Mutating a nanobody against ribosomal protein L36

Target, ribosomal protein L36 from Cyanophyceae (possibly one domain of it): MNWYSQLTHLIMDFYREDPTELGALQPLQACKLSRRWGVLRVECPDRQTADRLAQVGDLLREPVAEMRLSQYINILVRGTLVASLPVHVPKLKT

Starting nanobody: QVQLVESGGGLVQVGGSLRLSCVVSGSIRYIHVIGWYRQAPGKRREMVADIYILGGTDYAGSVKGRFTISRDNAKKTSYLQMNNVKPEDTGVYYCRLSQRRDYWGQGTQVTVSS

Here is the predicted structure of the unmutated complex.
Amino acid sequence: MNWYSQLTHLIMDFYREDPTELGALQPLQACKLSRRWGVLRVECPDRQTADRLAQVGDLLREPVAEMRLSQYINILVRGTLVASLPVHVPKLKT
Amino acid sequence: QVQLVESGGGLVQVGGSLRLSCVVSGSIRYIHVIGWYRQAPGKRREMVADIYILGGTDYAGSVKGRFTISRDNAKKTSYLQMNNVKPEDTGVYYCRLSQRRDYWGQGTQVTVSS
Repeated sequence: MNWYSQLTHLIMDFYREDPTELGALQPLQACKLSRRWGVLRVECPDRQTADRLAQVGDLLREPVAEMRLSQYINILVRGTLVASLPVHVPKLKT
Repeated sequence: QVQLVESGGGLVQVGGSLRLSCVVSGSIRYIHVIGWYRQAPGKRREMVADIYILGGTDYAGSVKGRFTISRDNAKKTSYLQMNNVKPEDTGVYYCRLSQRRDYWGQGTQVTVSS
């Protein structure tokens, strides 16, 4: 099965019972998602979309971590990297 | 609206084999993470195996090499193949679907007799 064509659907489905989070992630539907070499690429149509997604980066990290989809999430506009989000944020509790 | 139904439990002799099934139903499009937990009397529920949507697996150390988890995405079903069973494998086996929150089946009893 080719999961790459369904990456957006997998991430959004993680929040299927969470309408607030689904609403915050709506900009993702305008983006093109792809995955290779442990990186999830989020190619956005414009900077406003990319900035909105970066502001809710934890909503991207959680399903990607839980499903083990990648180690990093890169948000781009026209090939230019806007943000790189590590999926596994170190716990700093001692 | 999401239901998990286990089947395949029962009595099995030490060294024998048993296959458990978990069918997921309800309004669910994707099964992100599905797995098996077990609970023996007087003990805490413990992880046995997990399988992820892209096919990765995790096993408890006590079952590695003896148990195999698999999934059939079209049937929305997970399987636990239990081989070379031991008395320590006796317990109630629960199917768990993990997505932001946990969904649990009602459990199926596995009893290993000598």

The site is mostly helical. The target offers hydrophobic side chains (L7, L10, F14, M67, L69), many acidic ones (D13, E17, D18, E21, E62, E66) and a few arginines (R16, R35, R68). Numbering is sequential along each chain, with no antibody scheme, and mutated positions always belong to the binder. Every structure and binding effect here is computed, not measured. Each trial is built on and compared with the working design, the best so far.

Trial 1. The combination of Y to K at position 30, Y to F at 52 and S to A at 98 is predicted to hurt binding badly. No reliable pose emerges. The mutations remove a CDR1 ring lying against target W3, H9, L10 and D13, and a CDR2 hydroxyl from a tyrosine that hydrogen-bonds to target R68. Binder S98 only grazed the target. Blame cannot be apportioned, and the starting nanobody stays.

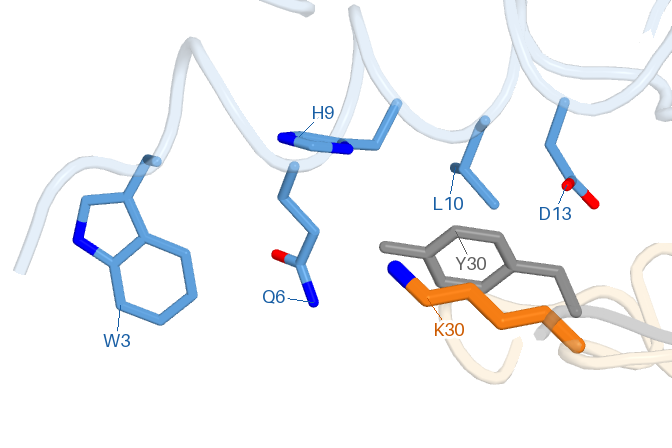
Y to K at position 30 near target W3, Q6, H9, L10 and D13, with the old side chain gray, the new one orange and target residues blue. Here and below, any dashes link polar atoms that lie close in one sampled model; a bond that most other predictions lack is treated as absent in the text.

Trial 2. Quick pass on I to L at position 53 and R to W at 100: predicted binding seems unchanged. Binder L53 trades target W3 and M67 for L10. In CDR3, tryptophan gives up arginine's salt bridges to target D18, E21 and E62, but lies against D13, R16 and E17 and hydrogen-bonds to E17. The new contacts may offset the lost ones. Neither mutation is kept.

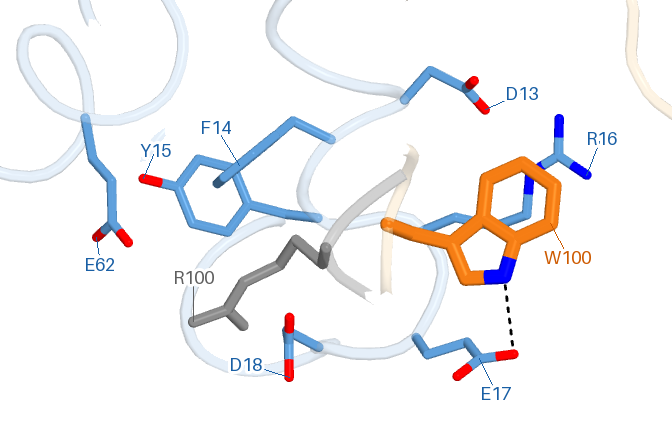
R to W at position 100, with target D13 through D18 and E62.

Trial 3. By the model's reckoning, the variant with S to W at position 27 and Y to D at 30 is a stronger binder. Serine hardly reached target R16, whereas the broad indole covers both R16 and E17. Binder D30 retains only the contact with target L10, which suggests, without isolating it, that the tryptophan supplies the gain. This becomes the working design.

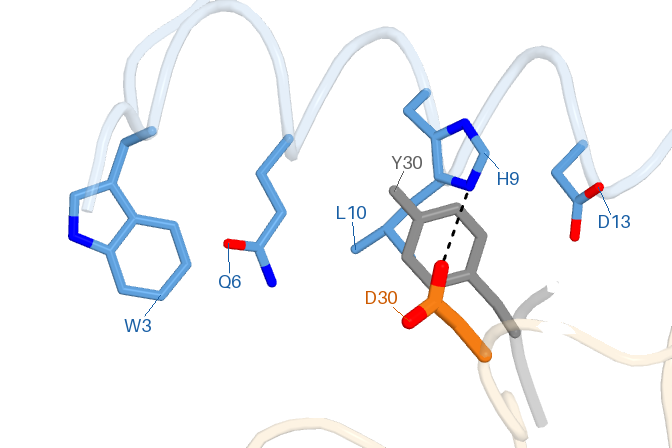
Y to D at position 30, with target W3, Q6, H9, L10 and D13.

Trial 4. With H to Y at position 32 and L to F at 54, predicted binding is likely weaker. Binder Y32 reaches more of the target, including the L10 backbone, and F54 swaps target R35 for L10. However, binder D30 now sits near target D13, acid against acid, and binder Q99 loses its hydrogen bond to D13. These costs may outweigh the added packing, and the pair is dropped.

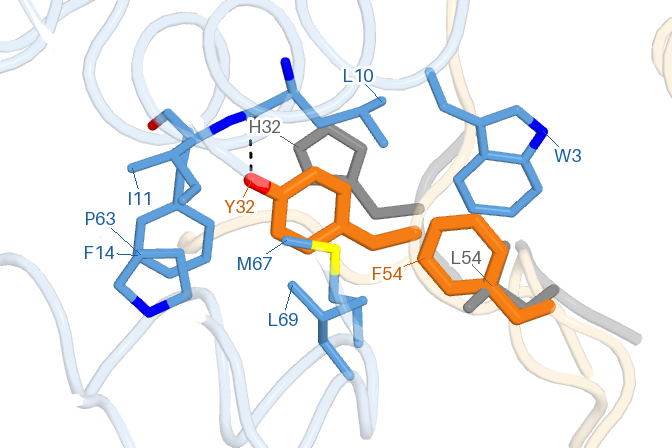
H to Y at position 32 and L to F at 54, with target W3, L10, F14, M67 and L69.

Trial 5. Changing V to R at position 33, L to F at 54 and Q to L at 99 is predicted to help binding. Arginine forms a salt bridge with target E66, which valine scarcely reached. Binder F54 exchanges target W3 for L7, and L99 replaces a hydrogen bond to target D13 with hydrophobic contact on F14. Binder R29 now pairs with D13. Any of these could contribute, and all three mutations are carried forward.

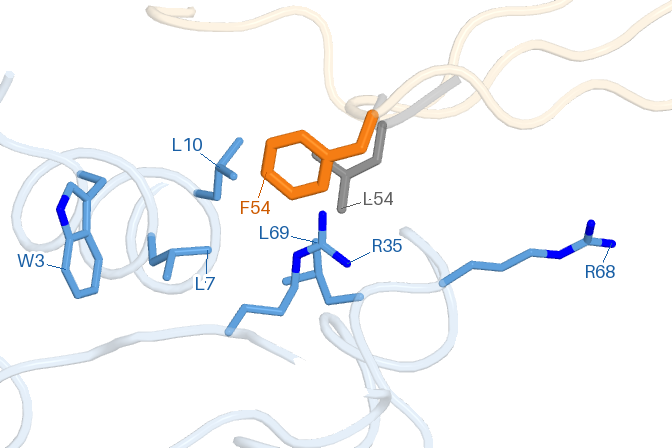
L to F at position 54, with target W3, L7, L10, R35, R68 and L69.

Trial 6. Quick pass on W to S at position 27 and I to V at 53: the pair seems to hurt predicted binding. Serine hydrogen-bonds to target R16 but cannot cover D13, R16 and E17 as the indole does. Binder V53 keeps target L10 and adds M67, so the lost aromatic surface is the likelier cause. The working design stands.

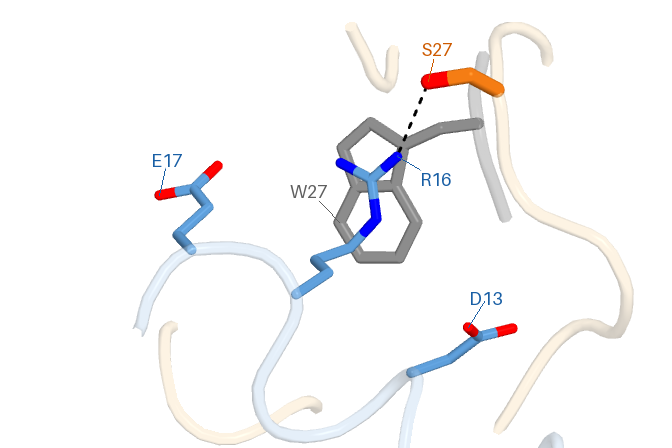
W to S at position 27, with target D13, R16 and E17.

Trial 7. By the model's reckoning, R to N at position 29 with L to V at 99 gives a weaker binder. Asparagine still hydrogen-bonds to target H9 but, being short and neutral, loses the packing there and the salt bridge to D13. Binder V99 still touches target F14, so position 29 looks more responsible. Both are discarded.

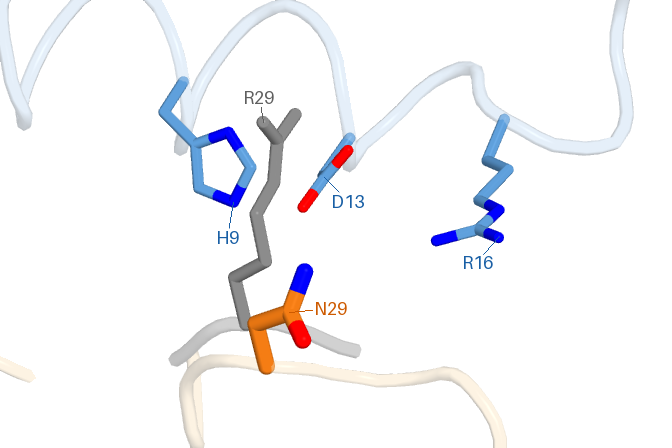
R to N at position 29, with target H9, D13 and R16.

Trial 8. With D to G at position 30, S to A at 98 and R to Y at 100, predicted binding is likely far weaker. The variant finds no dependable pose. Glycine removes the side chain that met target Q6 and L10, and tyrosine cannot replace arginine's salt bridges to target D18, E21 and E62. Either loss could matter, and nothing is kept.

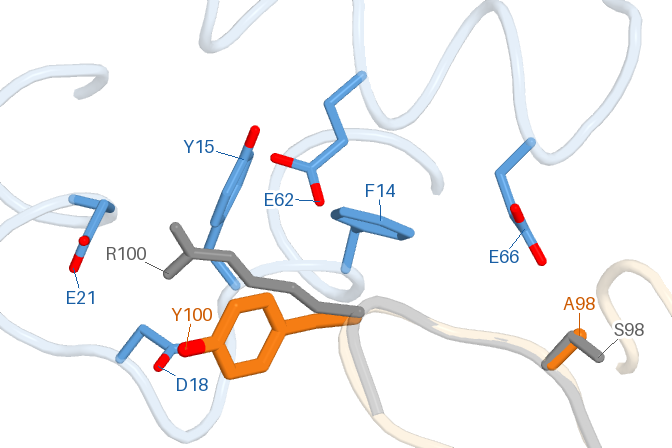
R to Y at position 100 and S to A at 98, laid onto the earlier design's pose, with target F14, Y15, D18, E21, E62 and E66.

Trial 9. Changing Y to E at position 52 and Y to N at 103 is predicted to hurt binding. Glutamate might seem a natural partner for target R68, yet it hardly reaches it, whereas tyrosine lay against M67 and R68 and hydrogen-bonded to R68. Binder D58 also loses its salt bridge to R68, and N103 gives up the hydrogen bond to target E17. Both tyrosines stay.

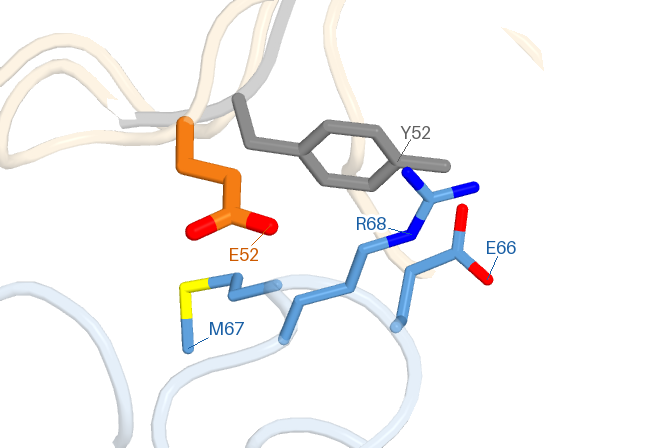
Y to E at position 52, with target E66, M67 and R68.

Trial 10. Quick pass on D to Y at position 30, H to Y at 32 and R to S at 33: predicted binding seems much worse. Both tyrosines contact target L10, though position 32 loses its hydrogen bond to that residue's backbone. Serine bonds to the backbone of target E66 but cannot pair with its charge, a plausible part of the drop. The set is dropped.

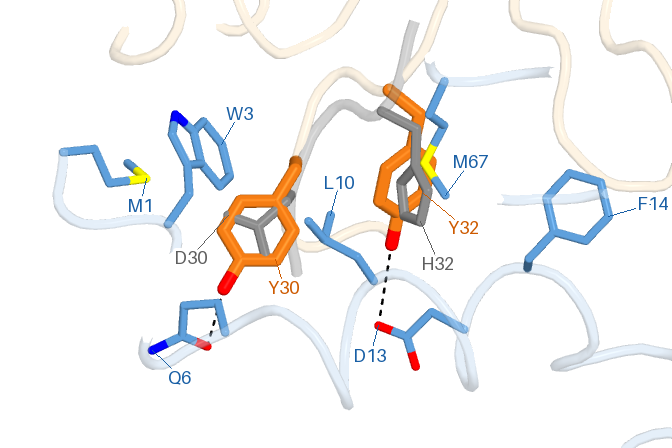
H to Y at position 32 and D to Y at 30, with target Q6, L10, D13, F14 and M67.

Trial 11. By the model's reckoning, Y to G at position 52 with R to K at 101 makes a much weaker binder. Lysine preserves the salt bridge to target E17, but glycine abandons target M67 and R68. Binder R33 loses its bridge to target E66 and ends up near the like-charged R68, so the ring may also help position its neighbor. The working design is unchanged.

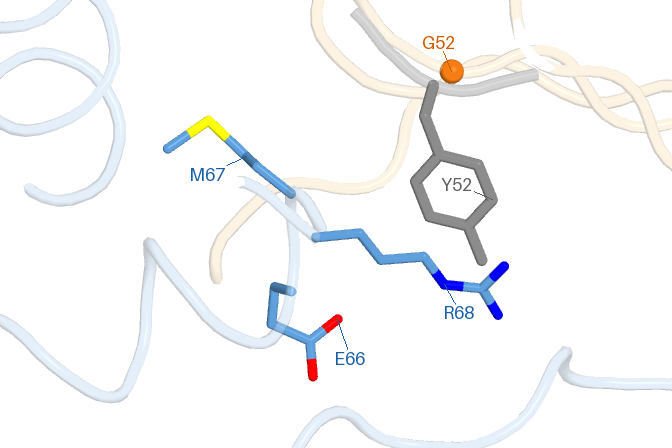
Y to G at position 52, with target E66, M67 and R68.

Trial 12. With Y to S at position 52 and Y to F at 103, predicted binding is likely much weaker. Serine only brushes target M67, binder R33 again approaches target R68, and binder D58 loses its bridge to R68. Binder F103 has no hydroxyl for target E17. A small polar residue appears a poor substitute for the ring at 52, and neither mutation is kept.

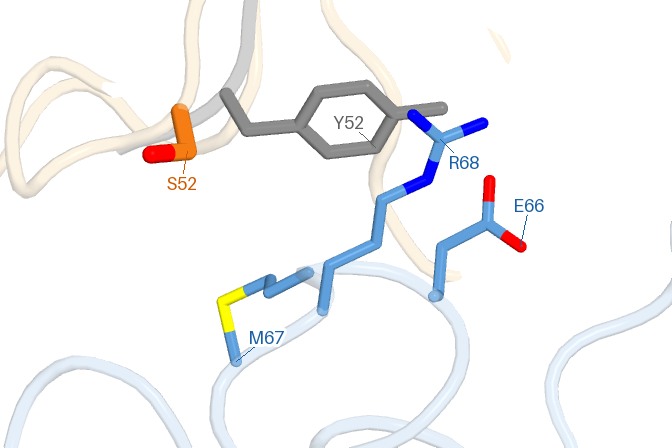
Y to S at position 52, with target E66, M67 and R68.

Trial 13. Changing I to V at position 28 and D to S at 102 is predicted to help binding. Neither old residue has a steady contact, and of the new ones only V28 grazes target R16. Binder W27 trades its packing for a backbone hydrogen bond to R16, while binder H32 gains a hydrogen bond to target D13. The contacts do not clearly explain the gain, though removing an acid may suit this acidic site. Both mutations join the working design.

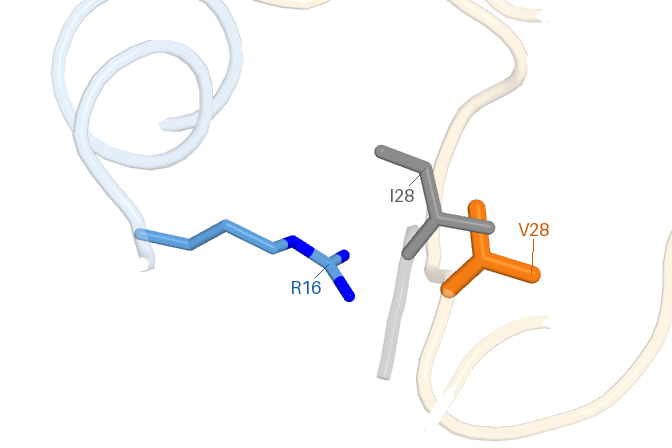
I to V at position 28, with target R16.

Trial 14. Quick pass on D to Y at position 30, H to Y at 32 and Y to W at 52: the set seems neutral for predicted binding. Binder Y30 adds packing on target D13, Y32 bonds to the backbone of target L10 and F14, and W52 still covers target M67 and R68. The salt bridge from binder R33 to target E66 disappears, as do the contacts of binder I53 with target L10 and binder F54 with target L7. Gains and losses may cancel, and the working design stays.

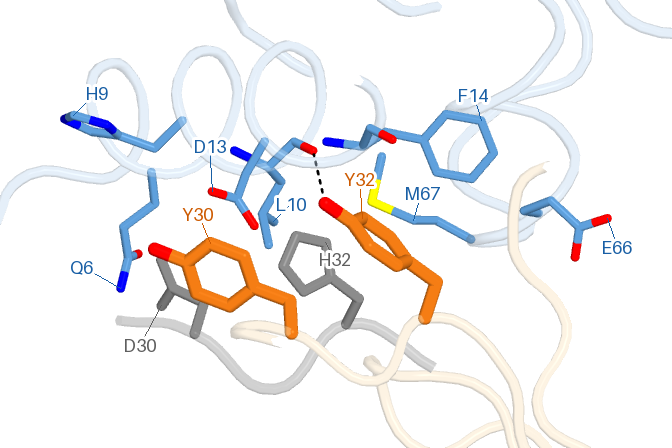
H to Y at position 32 and D to Y at 30, with target Q6, H9, L10, D13, F14 and M67.

Trial 15. By the model's reckoning, F to P at position 54, D to Y at 58 and R to K at 101 give a far weaker binder. The pose shifts. Proline keeps target R35 but loses L7 and L69, and binder Y58 exchanges the salt bridge to target R68 for contact with L92. Binder K101 still pairs with target E17, so the CDR2 mutations are the likelier cause. None is kept.

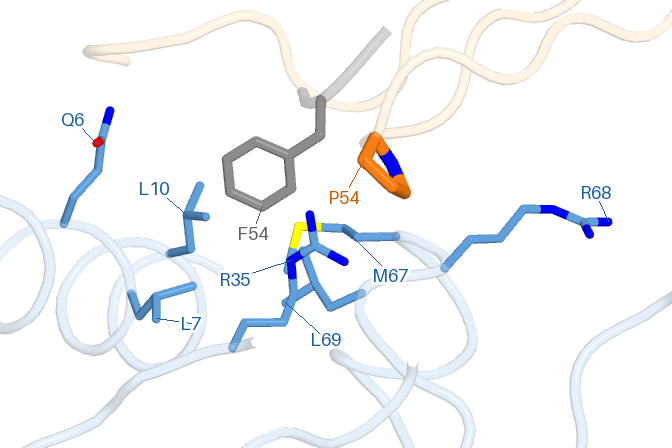
F to P at position 54, with target L7, L10, R35, R68 and L69.

Trial 16. With D to Y at position 30, I to L at 31 and H to Y at 32, predicted binding is likely stronger. Binder Y30 lies along target Q6, H9 and L10, hydrogen-bonding to H9 instead of Q6. Binder Y32 keeps histidine's contacts with target L10, D13 and M67, while L31 has no steady contact. Unlike in trials 10 and 14, the two tyrosines coexist with the bridge from binder R33 to target E66, which may explain the difference. All three are carried forward.

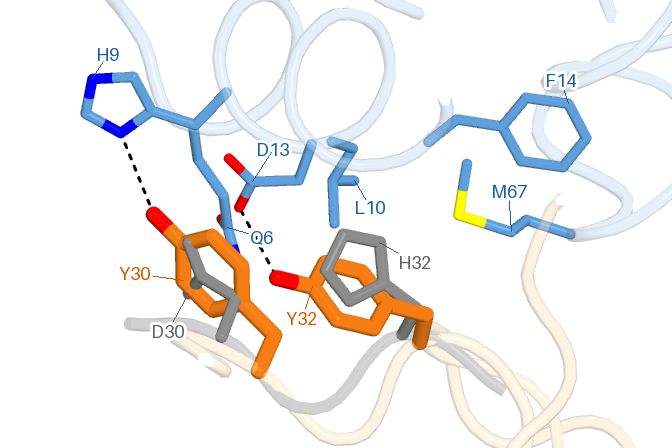
H to Y at position 32 and D to Y at 30, with target Q6, H9, L10, D13, F14 and M67.

Trial 17. Changing R to D at position 33 and R to Y at 100 is predicted to hurt binding severely. No credible pose remains. Aspartate puts a negative charge where arginine paired with target E66, and tyrosine forfeits the bridges to target D18 and E21. Charge mismatch is a reasonable inference, and both arginines stay.

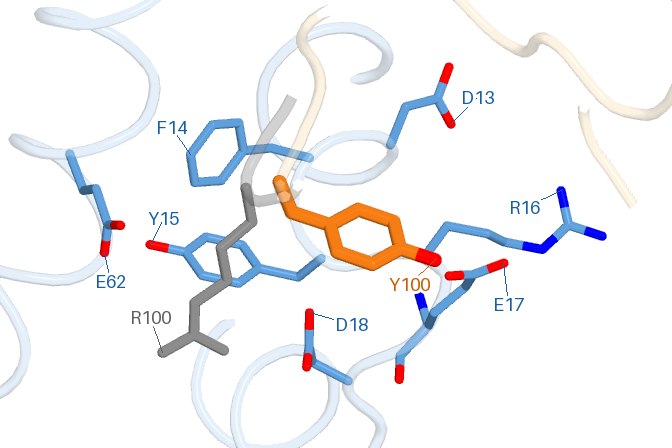
R to Y at position 100, laid onto the earlier design's pose, with target D13 through D18 and E62.

Trial 18. Quick pass on F to W at position 54 and R to E at 100: predicted binding seems far worse. The binder settles differently, with W54 losing target L7 and reaching W3 and R68. Binder E100 pairs with target R16, but gives up D18 and E21 and sits near the like-charged E17. The charge reversal probably costs more than it earns, although the bulkier ring may contribute. The pair is dropped.

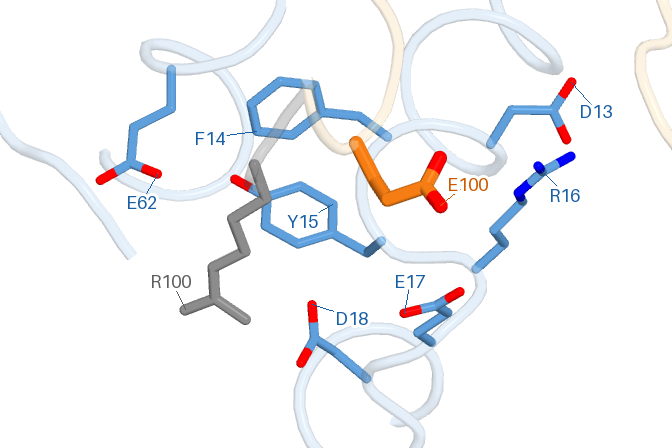
R to E at position 100, with target D13 through D18 and E62.

Trial 19. By the model's reckoning, the variant with D to S at position 58 and R to K at 100 binds about as well as the working design. Serine loses the bridge to target R68. Lysine still lies against target F14, Y15 and D18, adds a backbone hydrogen bond to F14, and pairs with E62 instead of D18 and E21. This acidic patch seems to accept either long cation. Neither mutation is adopted.

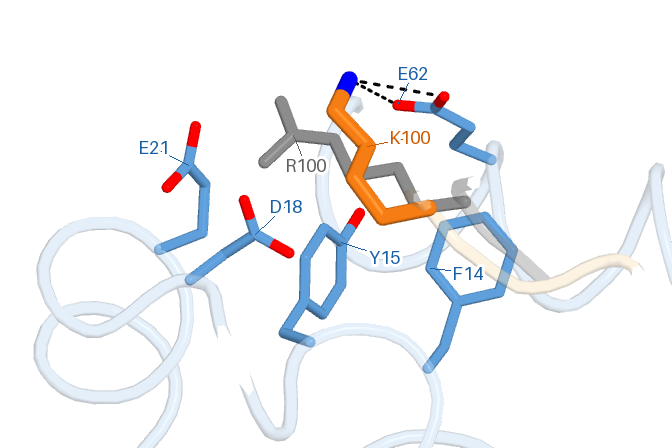
R to K at position 100, with target F14, Y15, D18, E21 and E62.

The best design overall comes from trial 16 and is predicted, with a confidently modelled interface, to bind far better than the start. It carries W27, V28, L31, Y32, R33, F54, L99 and S102, with position 30 back at its original tyrosine.

Final sequence: QVQLVESGGGLVQVGGSLRLSCVVSGWVRYLYRIGWYRQAPGKRREMVADIYIFGGTDYAGSVKGRFTISRDNAKKTSYLQMNNVKPEDTGVYYCRLSLRRSYWGQGTQVTVSS

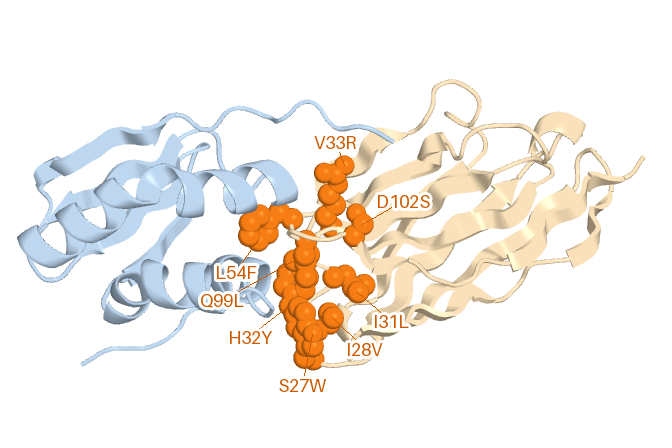
The final complex, with the target pale blue, the binder pale orange and side chains that differ from the start as orange spheres.

The predictions favor long, positively charged side chains facing this target's acids: binder R29 at target D13, R33 at E66, arginine or lysine at 100 in the D18, E21 and E62 patch, and R101 at E17. They also favor rings over the exposed surface: binder W27 on target R16 and E17, Y52 on M67 and R68, and F54 on L7, R35 and L69. Binder Y30 and Y32 suit the helix around target L10, apparently provided the bridge to E66 survives. Binder I53 and L99 supply hydrophobic contact with target L10 and F14, and Y103 offers a hydroxyl to E17. The salt bridge from binder D58 looks more dispensable.

The predictions argue against small or acidic residues at 33 and 52, glutamate or tyrosine at 100, proline at 54, and shortening the side chains at 27 or 29. Because mutations always came in groups, these preferences are inferences, best supported where several variants agree, as at positions 33, 52 and 100.